The starting design is a nanobody (VHH) directed at an antibiotic biosynthesis monooxygenase from Vibrionales.

Target sequence: MDNSIFVTAELKIKDGIDREQAIKEIEQFCLDMQSEDGCLQATASYDSEDLQRVILWERYQNEAAIQAHFVMPHTQAFIEHGFADLVQAFKTQCQSQSQSQSQSQSQSQSQSAHKEGTAA

Starting nanobody: QVQLQESGGGLVQPGGSLRLSCAASGFTSSNDQDSWVRQAPGEGREWVSTIKLRDGSTYYADSVEGRFTIARDNVKNTLYLLMDSLKSDDTAVYYCARNRIRPGKGYELYWGQGTQVTVSS

A model of the two together, with the target as the first chain:
């Protein structure tokens, strides 16, 4: 069973920021994330129509890896440099495949966690 | 806005125990995560443990699992790290951190000043 967690984040490069510099910073951030023990994927893609929109495609071994990521020095540095705003983010998981103890819909609970911002 | 202050560090012998505290003031959200992070001399920062405020879920680095316990007193807004079976490799400055990710409102990451833990005979 694949228990890895996908994080998909939409960023907006701030008005007035040099786009080439922002891309350089975002690419370096992805390389730094790839160096984290629990990070399985960190890739940026850039919208061809809205030149300020960037999508980060991240995957982590488990929730502990995500928590470690938030306190890494490179994560702090990226936040402090402030080249882009977080527009929205989604935390998702693959749904379990056919098994004798089928588990359903784990992806939907992960999606909700990032967008709501509050506890029940 | 959020201020964090660690205490409880000190000198302890191998095999000993210690409890660290982190008093927090300012805004607290159920979407916050509180963490302990340590830094040994000449090393990078190492994540130790996290507790999510929303549901109390806890996570530990492999190097400390089974020996350390993270806990939180929501009434006192205080984070704890109970450290048992301490080893010399646990010697470090221990920082508490609080992070919050709110789409449309940005990233927030707050740090305390750190408290020294020294494990030696």
């Amino acid at each position: 069973m694949d228990n890895s967690i996908f994080v998909t984040a939409e960023l907006k490069i701030k008005d007035g920021i040099d786009r080439e510099q922002a891309i350089k910073e975002i690419e370096q951030f992805c390389l730094d994330m790839q160096s984290e023990d629990g990070c399985l994927q960190a890739t940026a893609s850039y919208d061809s129509e809205d030149l300020q929109r960037v999508i980060l495609w991240e995957r982590y071994q488990n929730e502990a890896a995500i928590q470690a990521h938030f306190v890494m020095p490179h994560t702090q540095a990226f936040i402090e440099h402030g080249f882009a705003d977080l527009v929205q983010a989604f935390k998702t998981q693959c749904q379990s495949q056919s098994q004798s103890q089928s588990q359903s819909q784990s992806q939907s609970q992960s999606q909700s966690a990032h967008k709501e911002g509050t506890a029940a | 806005q959020v201020q964090l202050q660690e205490s409880g560090g000190g000198l302890v012998q191998p095999g000993g125990s210690l409890r660290l505290s982190c008093a927090a003031s300012g805004f607290t959200s159920s979407n916050d995560q509180d963490s302990w992070v340590r830094q040994a001399p000449g090393e990078g920062r190492e994540w130790v443990s996290t507790i999510k405020l929303r549901d109390g879920s806890t996570y530990y680095a492999d190097s400390v699992e089974g020996r350390f316990t993270i806990a939180r007193d929501n009434v006192k807004n205080t984070l704890y790290l109970l450290m048992d079976s301490l080893k010399s490799d646990d010697t470090a400055v221990y920082y508490c951190a609080r992070n919050r990710i709110r789409p449309g409102k940005g990233y927030e990451l707050y740090w305390g000043q750190g408290t020294q833990v020294t494990v030696s005979s």

Residues are numbered sequentially along each chain, not by an antibody scheme. All structures and shifts in binding come from a computer model assessing predicted interfaces, and none is measured.

The nanobody's framework residues V37, W47 and W111 gather around V71 on a target helix, and W111 hydrogen-bonds to target Q76. In CDR2, K52 forms a salt bridge with target E63, while T50 and Y59 lie against target Q67. In CDR3, N99 and I101 meet target F70, and Y107 rests on target I79.

## Candidate 1: Y107F

With Y107F in CDR3, predicted binding is weaker. The tyrosine leans on target I79, and without its hydroxyl the nanobody cannot be placed reliably, leaving no new contacts to interpret. The starting design remains the current lead.

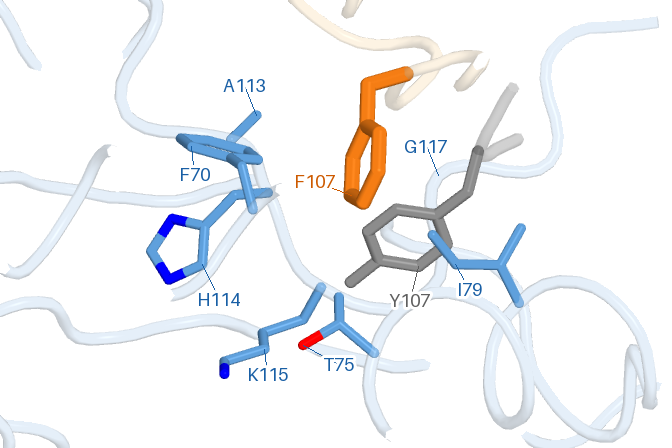
Y107F near target F70, T75 and I79, with the old side chain gray, the new one orange and target residues blue. The close-ups each come from a single predicted structure, whose polar contacts are dashed; the text follows the consensus of the predictions, so the two can differ.

## Candidate 2: N31L, Y59N, Y107T

Combining N31L in CDR1, Y59N in CDR2 and Y107T in CDR3 makes predicted affinity much lower, and the pose becomes uncertain. Binder N31 has no lasting contact, but Y59 covers target E63, A64 and Q67, and Y107 meets target I79. Trading both rings for small polar groups plausibly removes useful packing.

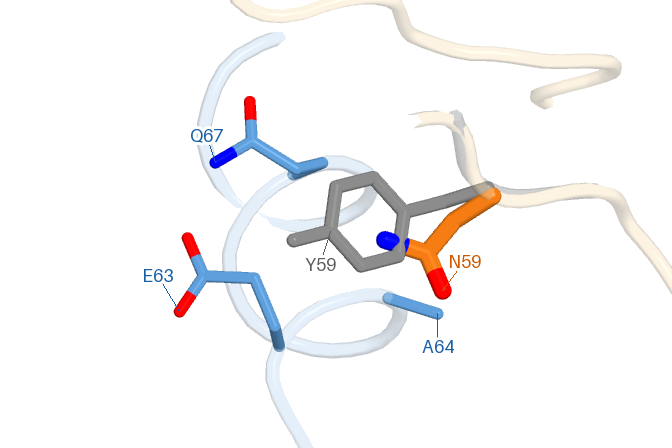
Y59N, laid onto the earlier design's pose, beside target E63, A64 and Q67.

## Candidate 3: N31T

N31T leaves predicted binding essentially unchanged. Neither asparagine nor threonine at this CDR1 position engages the target consistently, which probably explains the indifference. The change is not kept.

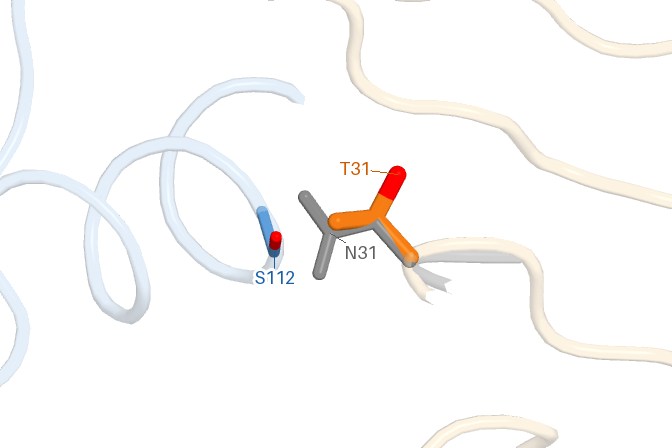
N31T near target S112, with the old binder laid onto the new pose.

## Candidate 4: N99I

The modelled interface improves with N99I in CDR3, and this becomes the current lead. Both side chains contact target F70, but nonpolar isoleucine likely suits that ring better than an amide, which is costly to pull out of water. The nanobody also shifts: framework R45 gains a hydrogen bond to the backbone of target V71, while binder Y59 leaves target A64.

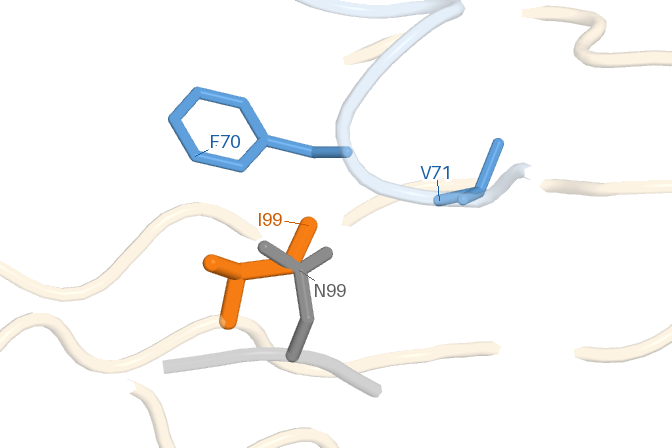
N99I beside target F70 and V71.

## Candidate 5: Y107F

Y107F, now alongside I99, makes little difference to predicted affinity and is not kept. The ring retains target F70 and I79 and exchanges L86 for T75, while binder R45 loses its backbone hydrogen bond. Comparison with candidate 1 shows that a change's effect can depend on its background.

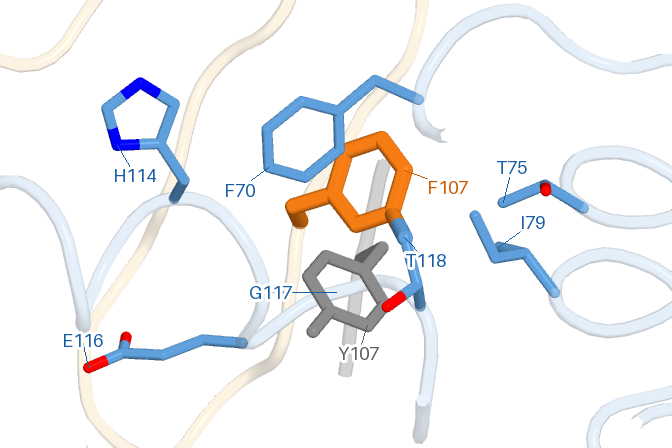
Y107F among target F70, T75 and I79.

## Candidate 6: I101F, Y107F

Pairing I101F with Y107F in CDR3 leaves predicted binding about level, so the current lead stands. Binder I101 only grazes target F70, E116 and G117, and in the shifted pose F101 finds no consistent partner. Binder F107 keeps target F70 and I79 but drops L86.

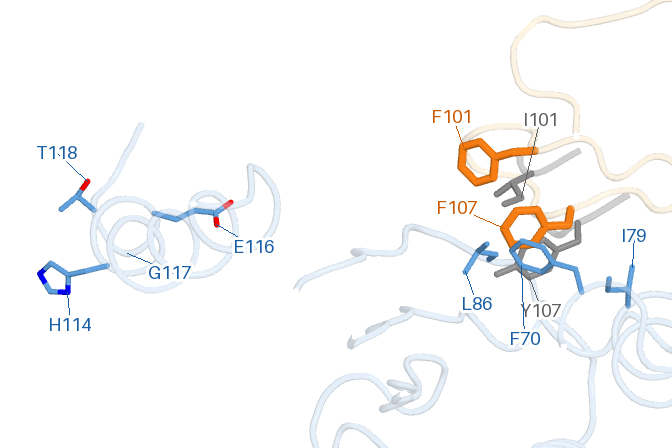
Y107F and I101F with target F70, I79 and L86.

## Candidate 7: S35R

S35R in CDR1 is expected to hurt badly. The small serine just brushes target V71, whereas arginine reaches target F70 and the pose moves. Binder T50 gains a hydrogen bond to target Q67, and binder L109 meets target I79. However, framework R45 loses target V71 and P73, and W111 loses its bond to target Q76. A long, charged side chain probably fits poorly against this hydrophobic patch.

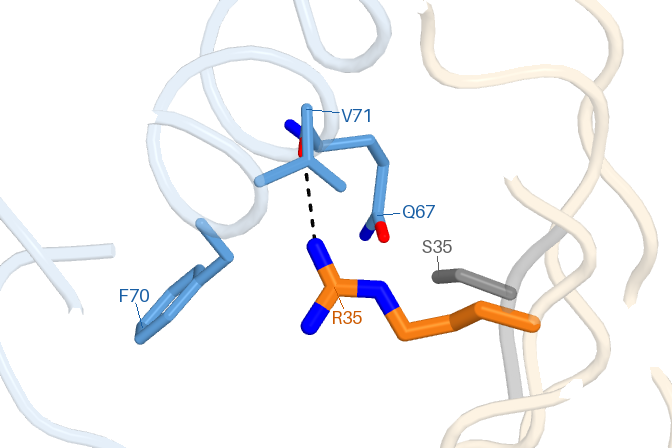
S35R beside target Q67, F70 and V71.

## Candidate 8: K105R, Y107F, E108F

Predicted binding is stronger with K105R, Y107F and E108F, and all three CDR3 changes enter the current lead. Binder F107 keeps target F70 and I79 and trades L86 for A119. R105 skims target L86, much as the lysine does, and position 108 has no persistent contact either way. As the pose adjusts, binder T50 gains a hydrogen bond to target Q67, and W111 loses its bond to target Q76. No single change can take the credit.

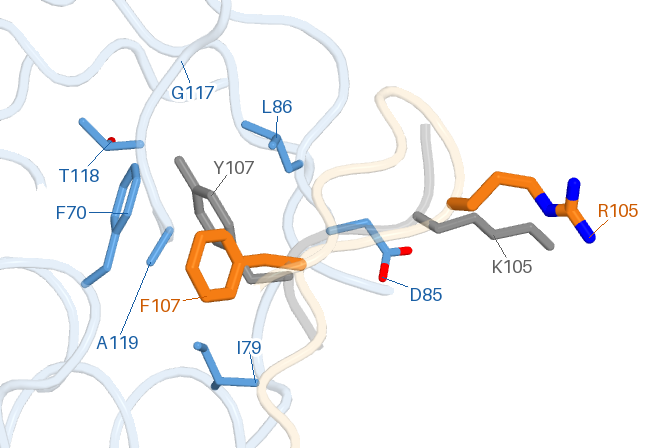
Y107F and K105R with target F70, I79, D85, L86 and A119.

## Candidate 9: I99N, F107Y

Under the CDR3 reversions I99N and F107Y, the modelled interface deteriorates sharply. Binder N99 still touches target F70, and Y107 hydrogen-bonds to that residue's backbone. Binder Y59 and W111 recover earlier contacts, but R45 loses target V71 and P73, and T50 loses its bond to target Q67. The result fits a preference for nonpolar groups around target F70.

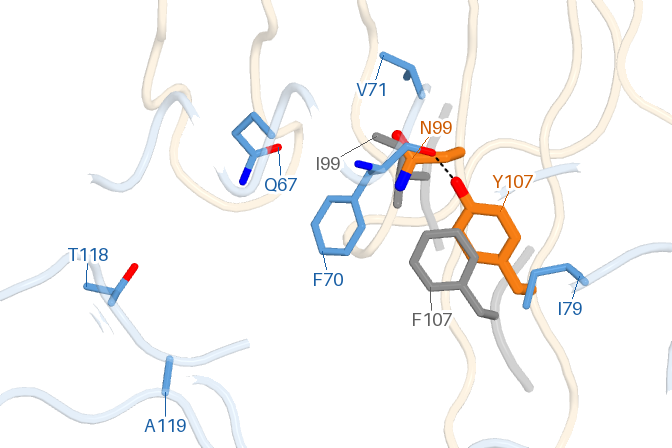
F107Y and I99N near target F70, V71 and I79.

## Candidate 10: R54I, I99P, P103R

R54I in CDR2 with I99P and P103R in CDR3 gives far lower predicted affinity and no dependable placement. In the current lead, R54 lacks a regular partner, P103 lightly meets target L86, V87 and Q88, and I99 sits against target F70. Proline may disturb that last contact and the loop's shape, though the effects cannot be separated.

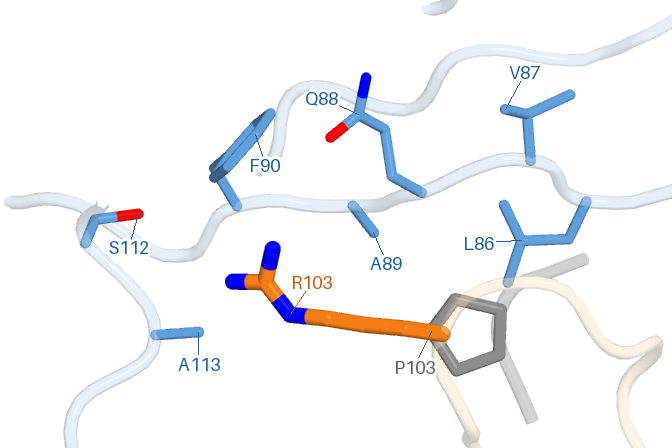
P103R beside target L86, V87 and Q88.

## Candidate 11: I101F

On its own, I101F in CDR3 weakens predicted binding. Both residues contact target F70, but the bulkier ring seems to displace the nanobody. Although binder Y59 regains target Q67, framework R45 and W111 both lose their hold on target V71.

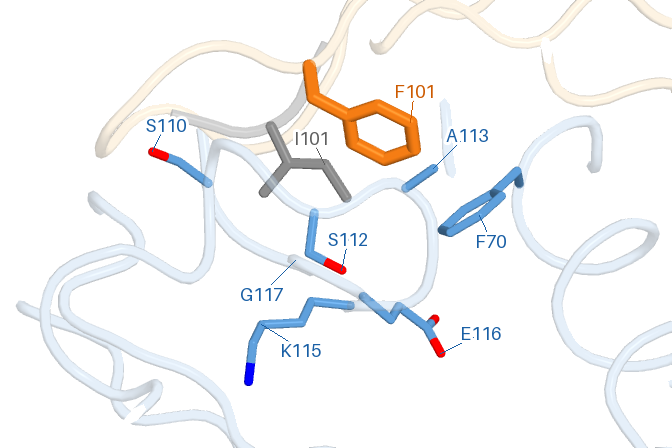
I101F near target F70, E116 and G117.

## Candidate 12: K52H, Y59F

Together, K52H and Y59F in CDR2 are expected to hurt. Phenylalanine preserves the tyrosine's contact with target E63, but the shorter, mostly neutral histidine only grazes target E63 and Q67. Losing the lysine's salt bridge to E63 likely outweighs any relief from the like charge of target K91.

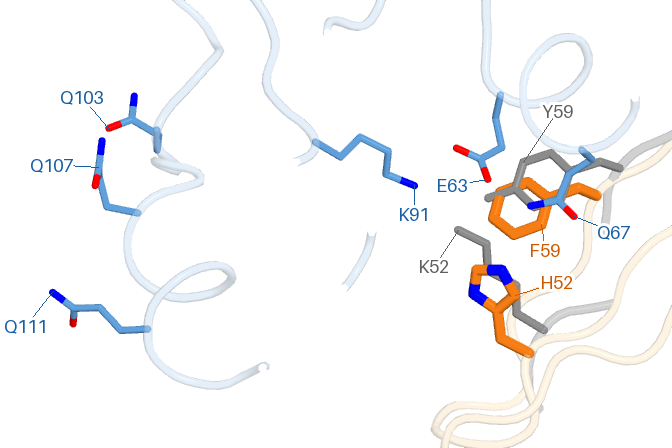
K52H and Y59F with target E63, Q67 and K91.

## Candidate 13: R54S, Y59V

Predicted affinity is higher with R54S and Y59V in CDR2, and both join the current lead. The compact valine touches target E63 and A64, where tyrosine reaches only E63, and binder W111 recovers its hydrogen bond to target Q76. Position 54 makes no stable contact before or after, but a contribution from it cannot be excluded.

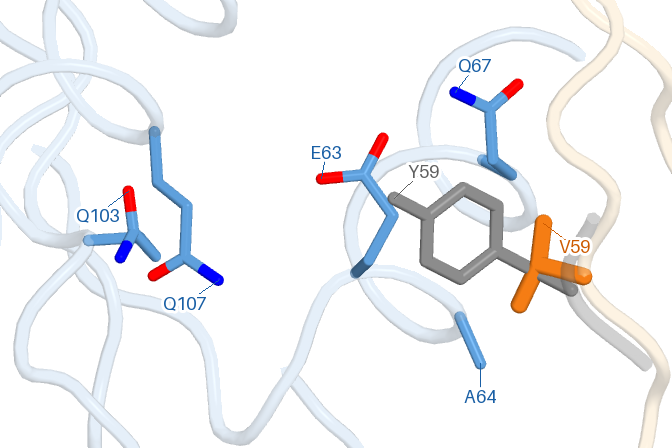
Y59V beside target E63, A64 and Q67.

## Candidate 14: K52R, V59Y, I99G

With K52R and V59Y in CDR2 and I99G in CDR3, predicted binding is far weaker and the pose is unresolved. All three alter contacting residues: K52 pairs with target E63, V59 meets target E63 and A64, and I99 meets target F70. Glycine leaves no side chain for that ring, which is one possible cause.

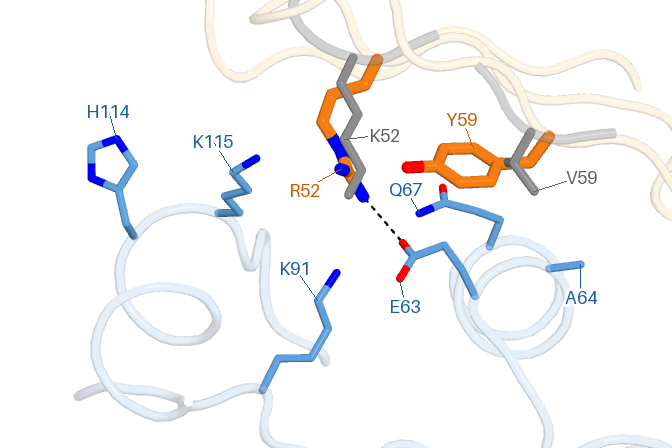
K52R and V59Y near target E63, A64 and K91.

## Candidate 15: I99H, P103N

The modelled interface deteriorates greatly with I99H and P103N in CDR3. Histidine still contacts target F70, and neither residue at binder position 103 has a steady partner. The pose shifts, however, separating binder F107 from target F70 and binder R45 from target V71 and P73. A polar ring may be a poor substitute for isoleucine here.

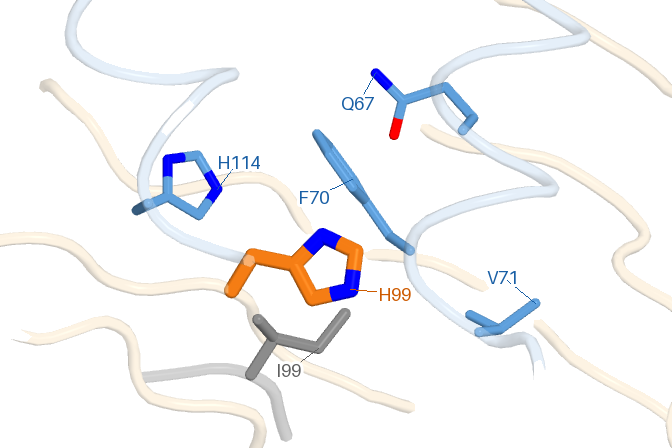
I99H beside target Q67, F70 and V71.

## Candidate 16: V59A, I101R, G106T

V59A in CDR2 plus I101R and G106T in CDR3 lowers predicted affinity steeply. Beforehand, V59 lies against target E63 and A64, while I101 and G106 skim target G117 and L86, respectively. The candidate has no trustworthy pose, so the cause remains open.

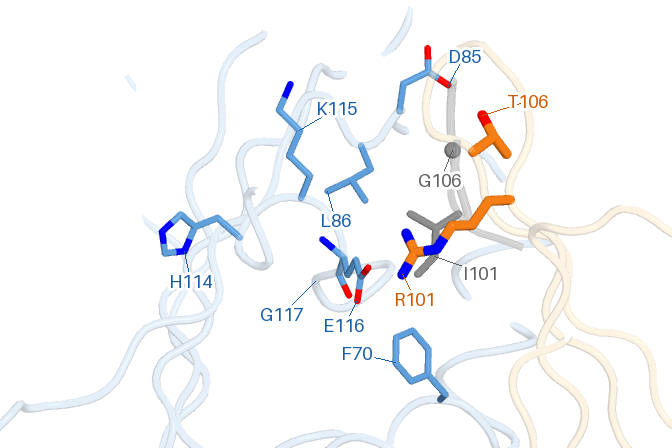
I101R and G106T with target F70, L86 and G117.

## Candidate 17: G106L

G106L in CDR3 makes predicted binding weaker. Glycine hardly reaches target L86, whereas leucine nestles against target F78, I79 and L86, and binder F107 adds target T75. These gains do not explain the outcome; the loop may need glycine's backbone freedom.

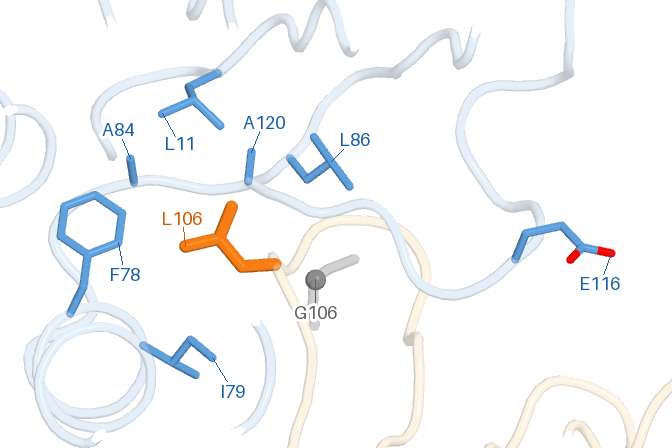
G106L among target F78, I79 and L86.

## Candidate 18: I101Q

I101Q in CDR3 is expected to hurt considerably. Isoleucine only brushes target G117, while glutamine settles against target G117 and T118. Binder F107 and L109 also gain target T75 and V71, respectively. Again, the contacts do not account for the decline.

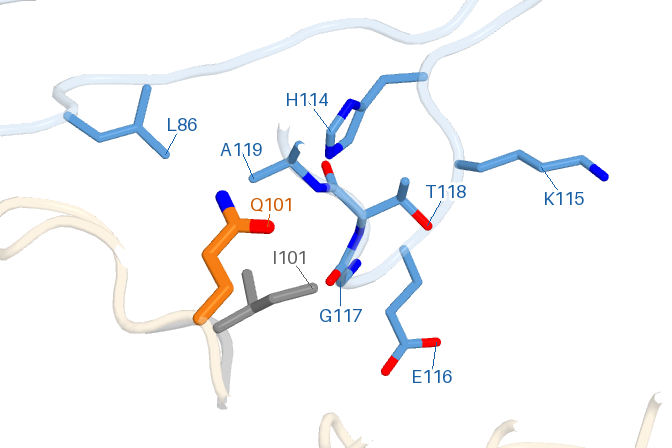
I101Q near target G117 and T118.

## The resulting design

Candidate 13 is the best overall, carrying R54S, Y59V, N99I, K105R, Y107F and E108F. Its predicted binding is much stronger than the starting design's, and its interface is modelled with confidence.

Final nanobody: QVQLQESGGGLVQPGGSLRLSCAASGFTSSNDQDSWVRQAPGEGREWVSTIKLSDGSTVYADSVEGRFTIARDNVKNTLYLLMDSLKSDDTAVYYCARIRIRPGRGFFLYWGQGTQVTVSS

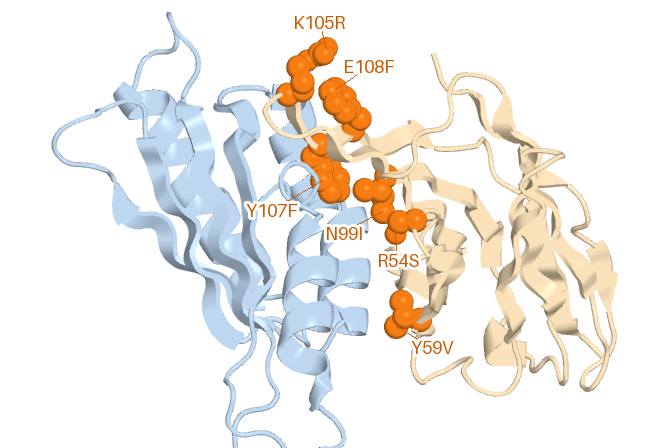
The whole final complex, with the target pale blue, the binder pale orange and side chains that differ from the start as orange spheres.

## What this target wants

The predictions favor hydrophobic cover over target F70, V71 and I79. Isoleucine at binder position 99 has the clearest support, while F107 accompanies a gain only together with R105 and F108. Framework V37, W47 and W111 surround target V71.

Polar contacts border this patch in the favored model. Binder K52 supplies a positive charge for target E63, with compact V59 alongside, introduced together with S54. Binder Q33 and T50 hydrogen-bond to target Q67, R45 and W111 to target Q76, and R45 also to the backbone of target V71.

The predictions disfavor arginine at binder position 35, leucine in place of G106, and glutamine or, depending on background, phenylalanine in place of I101. Every combination that removes I99 fares much worse. Extra contacts alone do not ensure higher predicted affinity.